User: The target is sulfopyruvate decarboxylase subunit alpha from Streptomyces.

Target sequence: MTDIASVLTTWCPDLCVATPCGVLAPLLGRLQEHHSGFRYVHREDNAVALAVGTALAGGRGAVLMQNSGFGQSVNVLASLVEPFDVPLGLVVSMRGTGVDGTRENRGMGRVTIPVLEHLGLPWRMLGGDDQHSAVTWFETMLADRAGPAVLLVPPESFGWSAAQ

Starting binder: GEEELLEELERFILLIRMAFSNFDVEVEYFDDDDDDDGLLARITVREPDGTVVITYYVYRDGDRISVKPEYS

Co-folded model of the target and the binder:
């Protein structure tokens, strides 16, 4: 968590735009406290449009959202972000995977990675065999403005649980 | 040269319209006596209710453009 917030503050100083997300909430709270370019919006397509506009203007930005919001953004990702190598960071929570057995999230849980693969968007999963490797990769992509970069966040990464 | 500048400007405007396809995008062009400021265009992005979401100020920078966003 702390290292992701530091990476975004350092390498996406112009804009970090988010939609509310329980899985990402601790990270979003830290960004809200420490990142002067952090903003909440209520629609994921607005979030992606703002971040794309920042990148097109030569700036550095990121979007943070649930995988359902990623799903709502597929058209702009397919039509603009991937074909034009738009350099932006995406932090996407993986609802419907792992400890998140919520029925209505299972669909996006199954399809998020296949859709990323079909779109040709590079991605890494936080908390895999080498969590440091995923964040280091993400930082390198952002620092180099190497194109779009997707960091996938499992539900349990920041202490979220389905148990009420 | 000038042709490359205008091509870059029009490409930027096109890409902004694509990114903000669900918004109202207004483009204002500037030339002649305004060249001292270097401002070529101002792009105002609004929600359908008229609320400004972002404004892009596009300046001439030699044969290239330089863009300054103003977040709302």
């Amino acid at each position: 968590m702390t290292d992701i917030a530091s990476v975004l503050t350092t390498w996406c100083p112009d804009l970090c735009v988010a939609t509310p997300c329980g899985v990402l909430a601790p990270l979003l709270g830290r960004l809200q406290e420490h990142h002067s370019g952090f903003r909440y919006v209520h629609r994921e397509d607005n979030a992606v449009a703002l971040a794309v506009g920042t990148a097109l203007a030569g700036g550095r930005g990121a979007v943070l959202m649930q995988n359902s919001g990623f799903g709502q953004s597929v058209n702009v990702l397919a039509s603009l972000v991937e074909p034009f190598d738009v350099p932006l960071g995406l932090v996407v929570s993986m609802r419907g995977t792992g400890v998140d057995g919520t029925r209505e999230n299972r669909g996006m849980g199954r399809v998020t990675i296949p859709v990323l693969e079909h779109l040709g968007l590079p991605w890494r999963m936080l908390g895999g065999d080498d969590q440091h490797s995923a964040v280091t990769w993400f930082e390198t992509m952002l620092a180099d403005r190497a194109g779009p970069a997707v960091l996938l966040v499992p539900p349990e990464s920041f202490g979220w649980s389905a148990a009420q | 040269g000038e042709e490359e500048l205008l091509e870059e400007l029009e490409r930027f405007i096109l890409l902004i319209r694509m990114a903000f396809s669900n918004f109202d995008v207004e483009v204002e062009y500037f030339d002649d006596d305004d060249d001292d400021d270097g401002l070529l265009a101002r792009i105002t992005v609004r929600e359908p209710d008229g609320t400004v979401v972002i404004t892009y100020y596009v300046y001439r920078d030699g044969d290239r453009i330089s863009v300054k966003p103003e977040y709302s």

All structures and binding changes here are computer predictions, not laboratory measurements.

What happens to binding when the binder carries I16E and V67R?

Advisor: Predicted binding deteriorates sharply. I16, in the binder's first helix, grazes target G53 and L56, while V67, in its fourth strand, rests against target A57. The variant has no reliable pose. Charges probably suit this nonpolar patch poorly, though either replacement could be responsible.

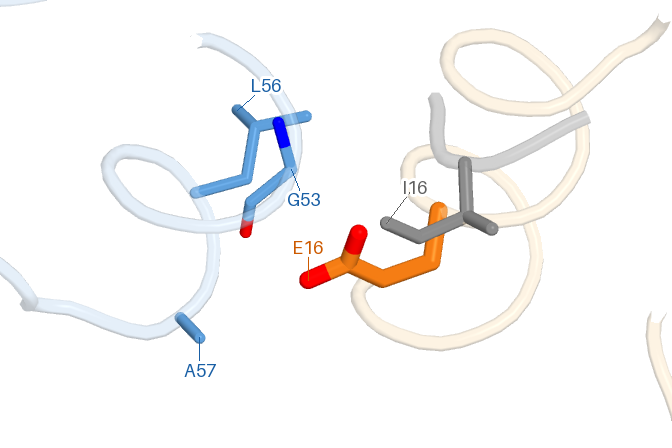
I16E beside target G53, L56 and A57, with the old side chain gray, the new one orange and target residues blue. Only one of the repeated predictions is pictured each time, with dashes for its possible hydrogen bonds; some don't hold up in repeat predictions, and the text doesn't count them.

User: Do F12D and Y71V make the binder stick better?

Advisor: No, predicted binding is worse. Helical F12 lies against target L56 and A57, whereas aspartate only brushes L56. In the fourth strand, V71 keeps tyrosine's contacts with target L15 and R39 but cannot hydrogen-bond to target T54. Contacts shift elsewhere too, and either loss could matter.

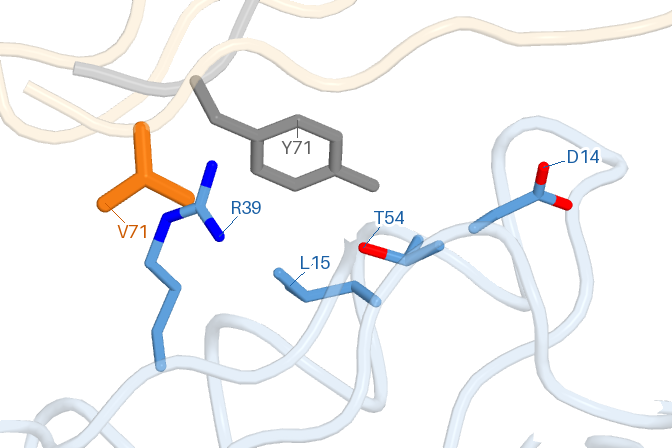
Y71V with target D14, L15, R39 and T54.

User: Does E8K leave binding intact?

Advisor: Yes, it is essentially untouched in the prediction. Neither side chain at this helix position makes lasting contact with the target, which likely explains why reversing the charge matters little. The starting design remains the running best.

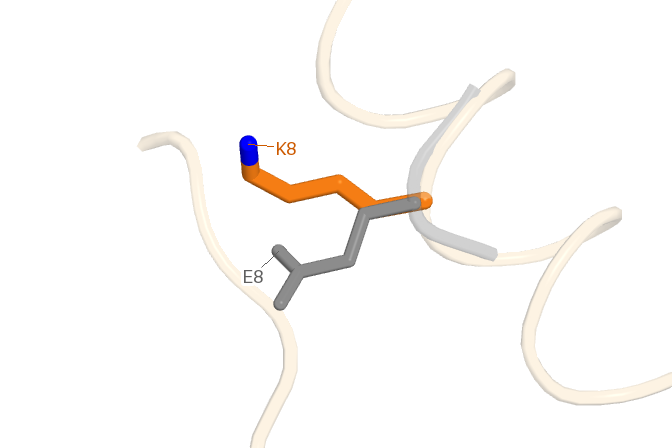
E8K, with no target residue near enough to draw.

User: Describe the change in predicted affinity from F20V.

Advisor: Predicted affinity falls steeply. F20, in the loop after the binder's helix, sits against target A49 and L50. With valine, the binder cannot be placed confidently, suggesting that a small branched side chain cannot replace the broad ring.

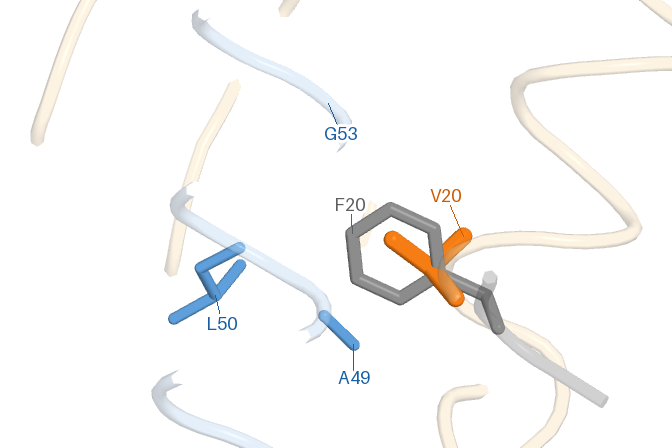
F20V with target A49, L50 and G53.

User: With F20L, is binding tightened or loosened?

Advisor: Greatly loosened, according to the model, again without a dependable pose. Leucine is larger than valine and also hydrophobic, so greasiness alone seems insufficient against target A49 and L50. The ring's size or flat shape probably matters.

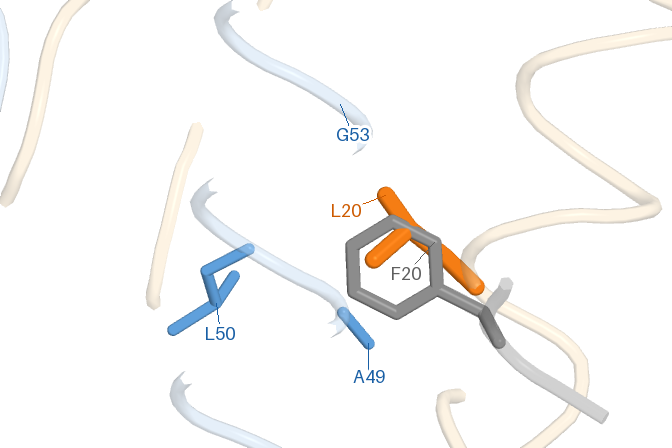
F20L with target A49, L50 and G53.

User: Comment on whether A19L with V53M favours or disfavours binding.

Advisor: The pair is predicted to do neither. At the helix end, binder A19 touches target V52, and leucine also reaches A49 and L80. In the third strand, methionine keeps valine's contact with target L50 and adds N46. Broader contact brings no clear gain, so neither replacement is kept.

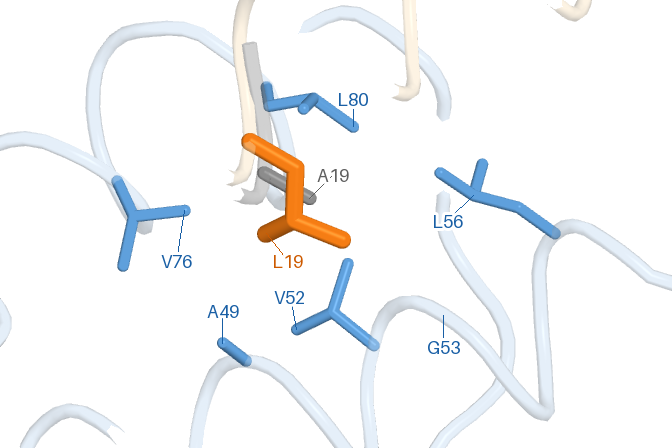
A19L with target A49, V52, G53, L56, V76 and L80.

User: What happens with F12A and F20M?

Advisor: Binding is expected to deteriorate severely, and no trustworthy pose emerges. The binder loses the ring against target L56 and A57 along with the ring against A49 and L50. This fits the earlier sensitivity of F20, but the two effects cannot be separated.

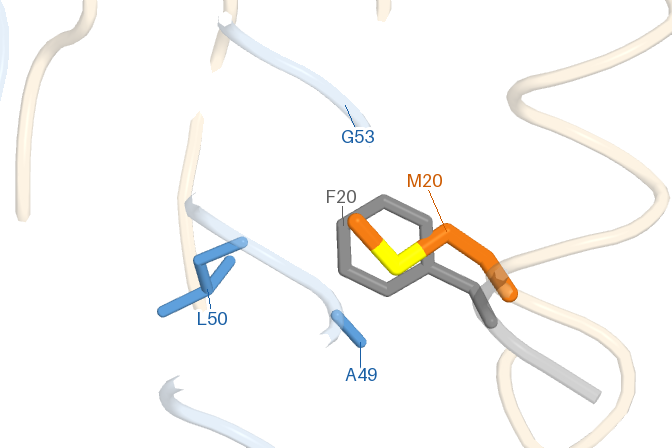
F20M with target A49, L50 and G53.

User: Do F20I and Y71N strengthen binding?

Advisor: No, predicted binding is far worse, and the pose is uncertain. Isoleucine removes the ring beside target A49 and L50, while asparagine is much shorter than the tyrosine that reaches target L15, R39 and T54. Losing F20 might suffice, so this step says little about position 71.

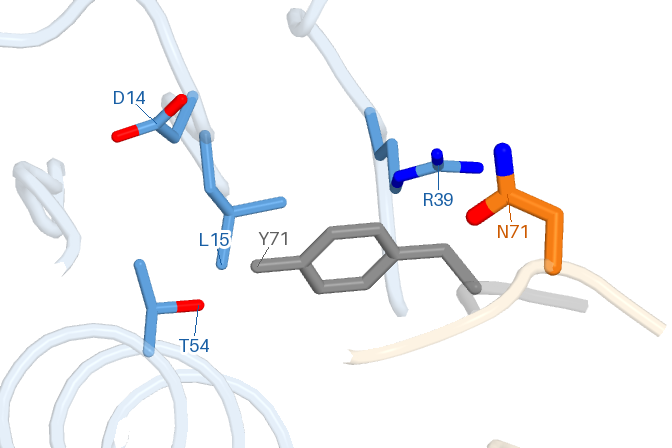
Y71N, overlaid on the earlier design's pose, with target D14, L15, R39 and T54.

User: Does binding survive F23T with V67W?

Advisor: No, it is predicted to be badly impaired. The binder's loop residue F23 leans on target N46, and V67 on target A57, but the variant has no credible placement. Threonine may cover too little, or tryptophan may crowd the interface.

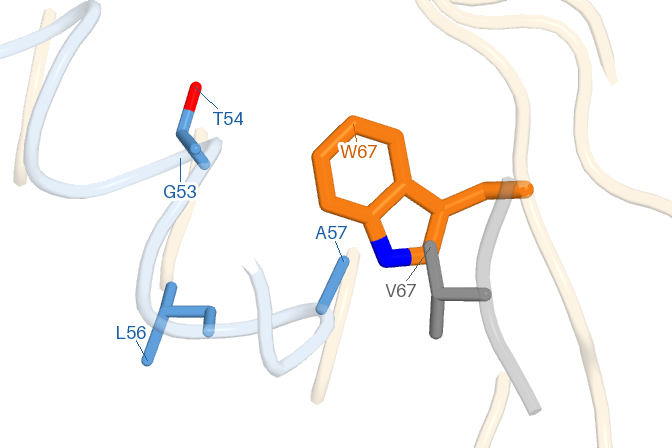
V67W with target G53, T54, L56 and A57.

User: How does predicted affinity respond to I16V?

Advisor: It falls. The binder's isoleucine lightly touches target G53 and L56, while valine, one carbon smaller, retains only the glancing contact with L56. Even this marginal hydrophobic reach appears useful, and valine's lower helix preference may also contribute.

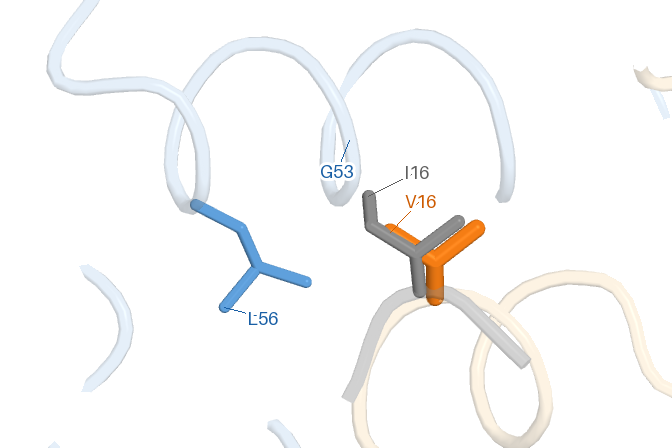
I16V with target G53 and L56.

User: Does A19V tighten or loosen binding?

Advisor: It loosens it in the model. Valine adds target A49 to alanine's contact with V52, and some new contacts form elsewhere. However, binder L15 loses target F84, and binder Y71 no longer nestles against target R39. Branching close to the helix backbone may shift how the binder sits.

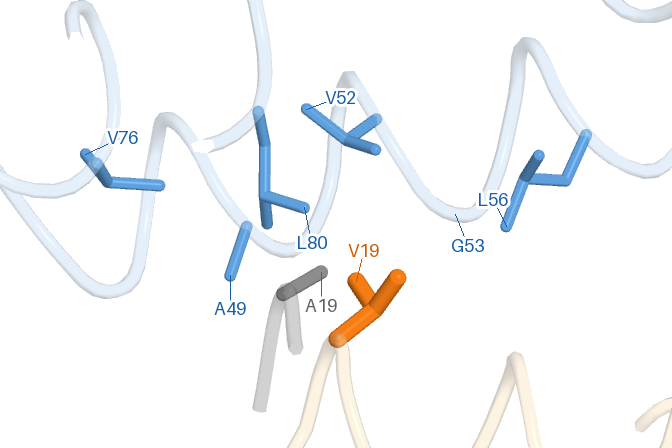
A19V with target A49, V52, G53, L56, V76 and L80.

User: Do M18L and V67N favour or disfavour binding?

Advisor: Together they disfavour predicted binding. Helical position 18 still meets target L80, position 67 still meets target A57, and binder I16 settles against target L56. These contacts do not explain the decline, although polar asparagine may be a poor partner for alanine's methyl group.

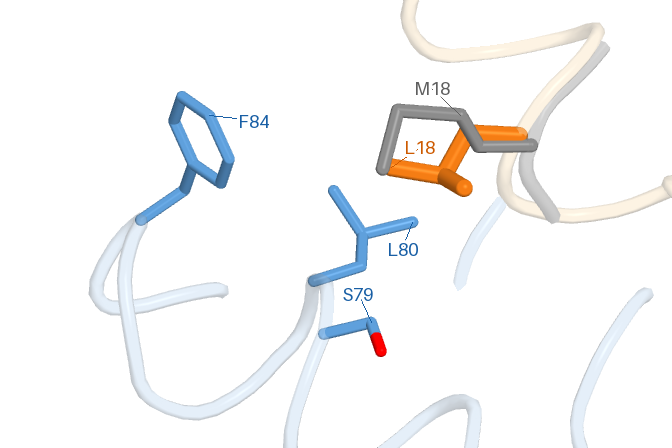
M18L with target S79, L80 and F84.

User: What happens when the binder carries E10Q and P69I?

Advisor: Predicted binding improves, making this the running best. Helix position 10 has no persistent target contact before or after. P69 has none either, but isoleucine reaches from the fourth strand to target T54 and A57. Binder I16, F20 and F23 also gain contact with target L56, G53 and A49, respectively. Isoleucine's hydrophobic reach and strand preference offer a plausible explanation, but neither replacement is tested alone. Both carry forward.

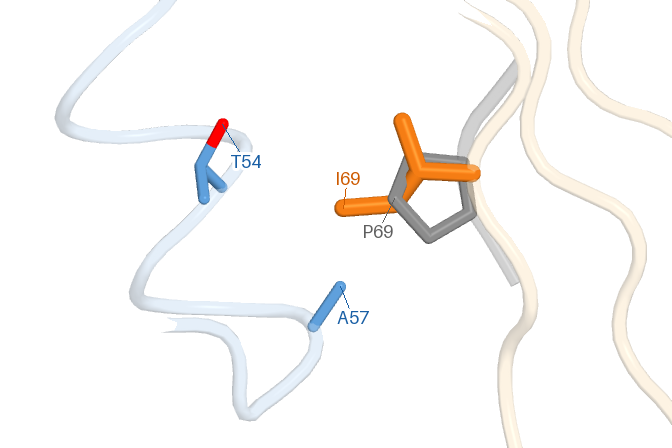
P69I with target T54 and A57.

User: Does adding Y56F make the binder stick better?

Advisor: Yes, it improves predicted binding and joins the running best. In the binder's third strand, Y56 lies against target G53 and A57 and hydrogen-bonds to the G53 backbone. Phenylalanine keeps the ring contacts without that bond. Perhaps the bond does not repay the cost of taking the hydroxyl out of water.

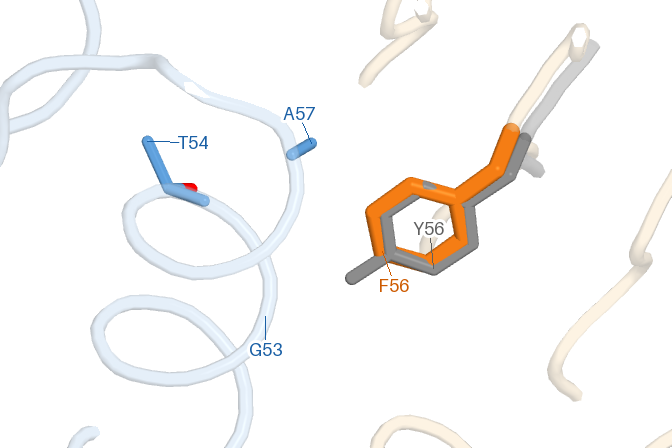
Y56F with target G53, T54 and A57.

User: Do A19F and V53A leave binding intact?

Advisor: No, predicted binding drops far below the running best, with no convincing pose. Binder A19 sits against target V52, where phenylalanine may be too bulky. Binder V53 only skims target L50, though shrinking it could weaken its own strand. Either replacement may contribute.

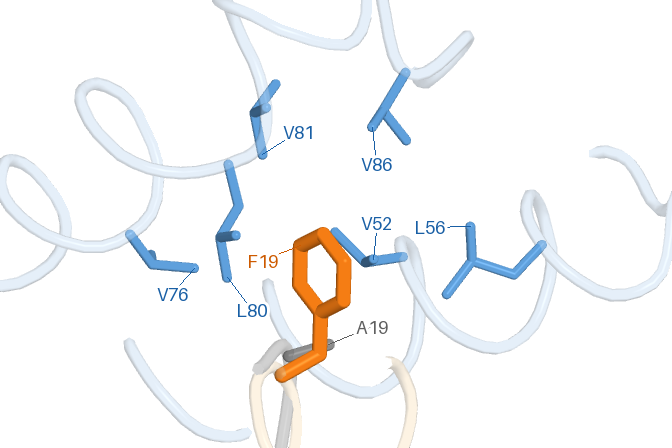
A19F with target V52, L56, V76, L80, V81 and V86.

User: Describe the change in predicted affinity from P48D.

Advisor: Predicted affinity holds steady. Neither proline nor aspartate in this binder loop touches the target consistently, so the added charge probably has little to act on. The running best is unchanged.

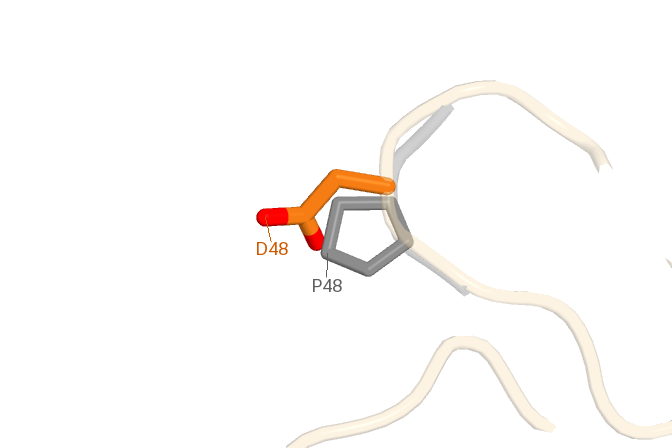
P48D, with no target residue near enough to draw.

User: Which design is best overall, and what does this target want?

Advisor: The best carries E10Q, Y56F and P69I. It has a confidently modelled interface and is predicted to bind far better than the start.

Final binder: GEEELLEELQRFILLIRMAFSNFDVEVEYFDDDDDDDGLLARITVREPDGTVVITFYVYRDGDRISVKIEYS

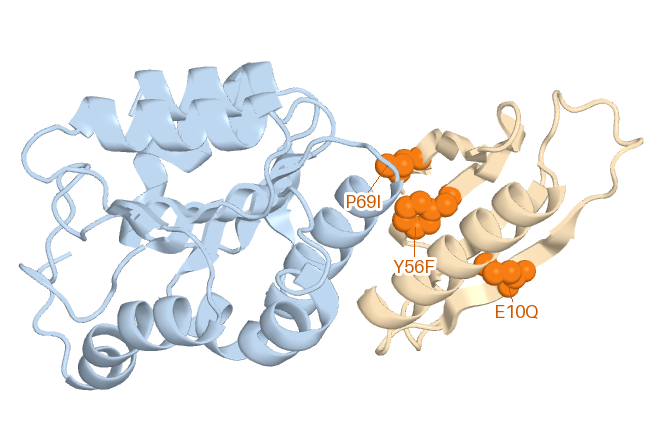
The final complex, with the target pale blue, the binder pale orange and side chains that differ from the start as orange spheres.

The predictions favour hydrophobic coverage of the target helix spanning N46 to A57. The clearest requirement is the binder's F20, over target A49, L50 and G53: every variant without it fares far worse. Binder position 56 prefers phenylalanine to tyrosine, and position 16 prefers isoleucine to valine. Isoleucine at 69, against target T54 and A57, is supported, though only together with E10Q.

Binder F12, F23, V67 and Y71 look worth keeping, with the caveat that each is changed only in pairs. The binder's L15 and M18 extend the nonpolar contact to target F84 and L80, and its I54 meets target L50. Hydrogen bonds run from binder E47, Y71 and the S72 backbone to target N46, T54 and R39, respectively.

Alanine suffices at binder position 19, where valine does worse and leucine is tolerated alongside V53M. Charge changes at positions 8 and 48, off the interface, make little difference. Overall, the predictions argue against removing interface rings, putting charged or polar groups against target L56 and A57, and adding bulk merely to gain contacts.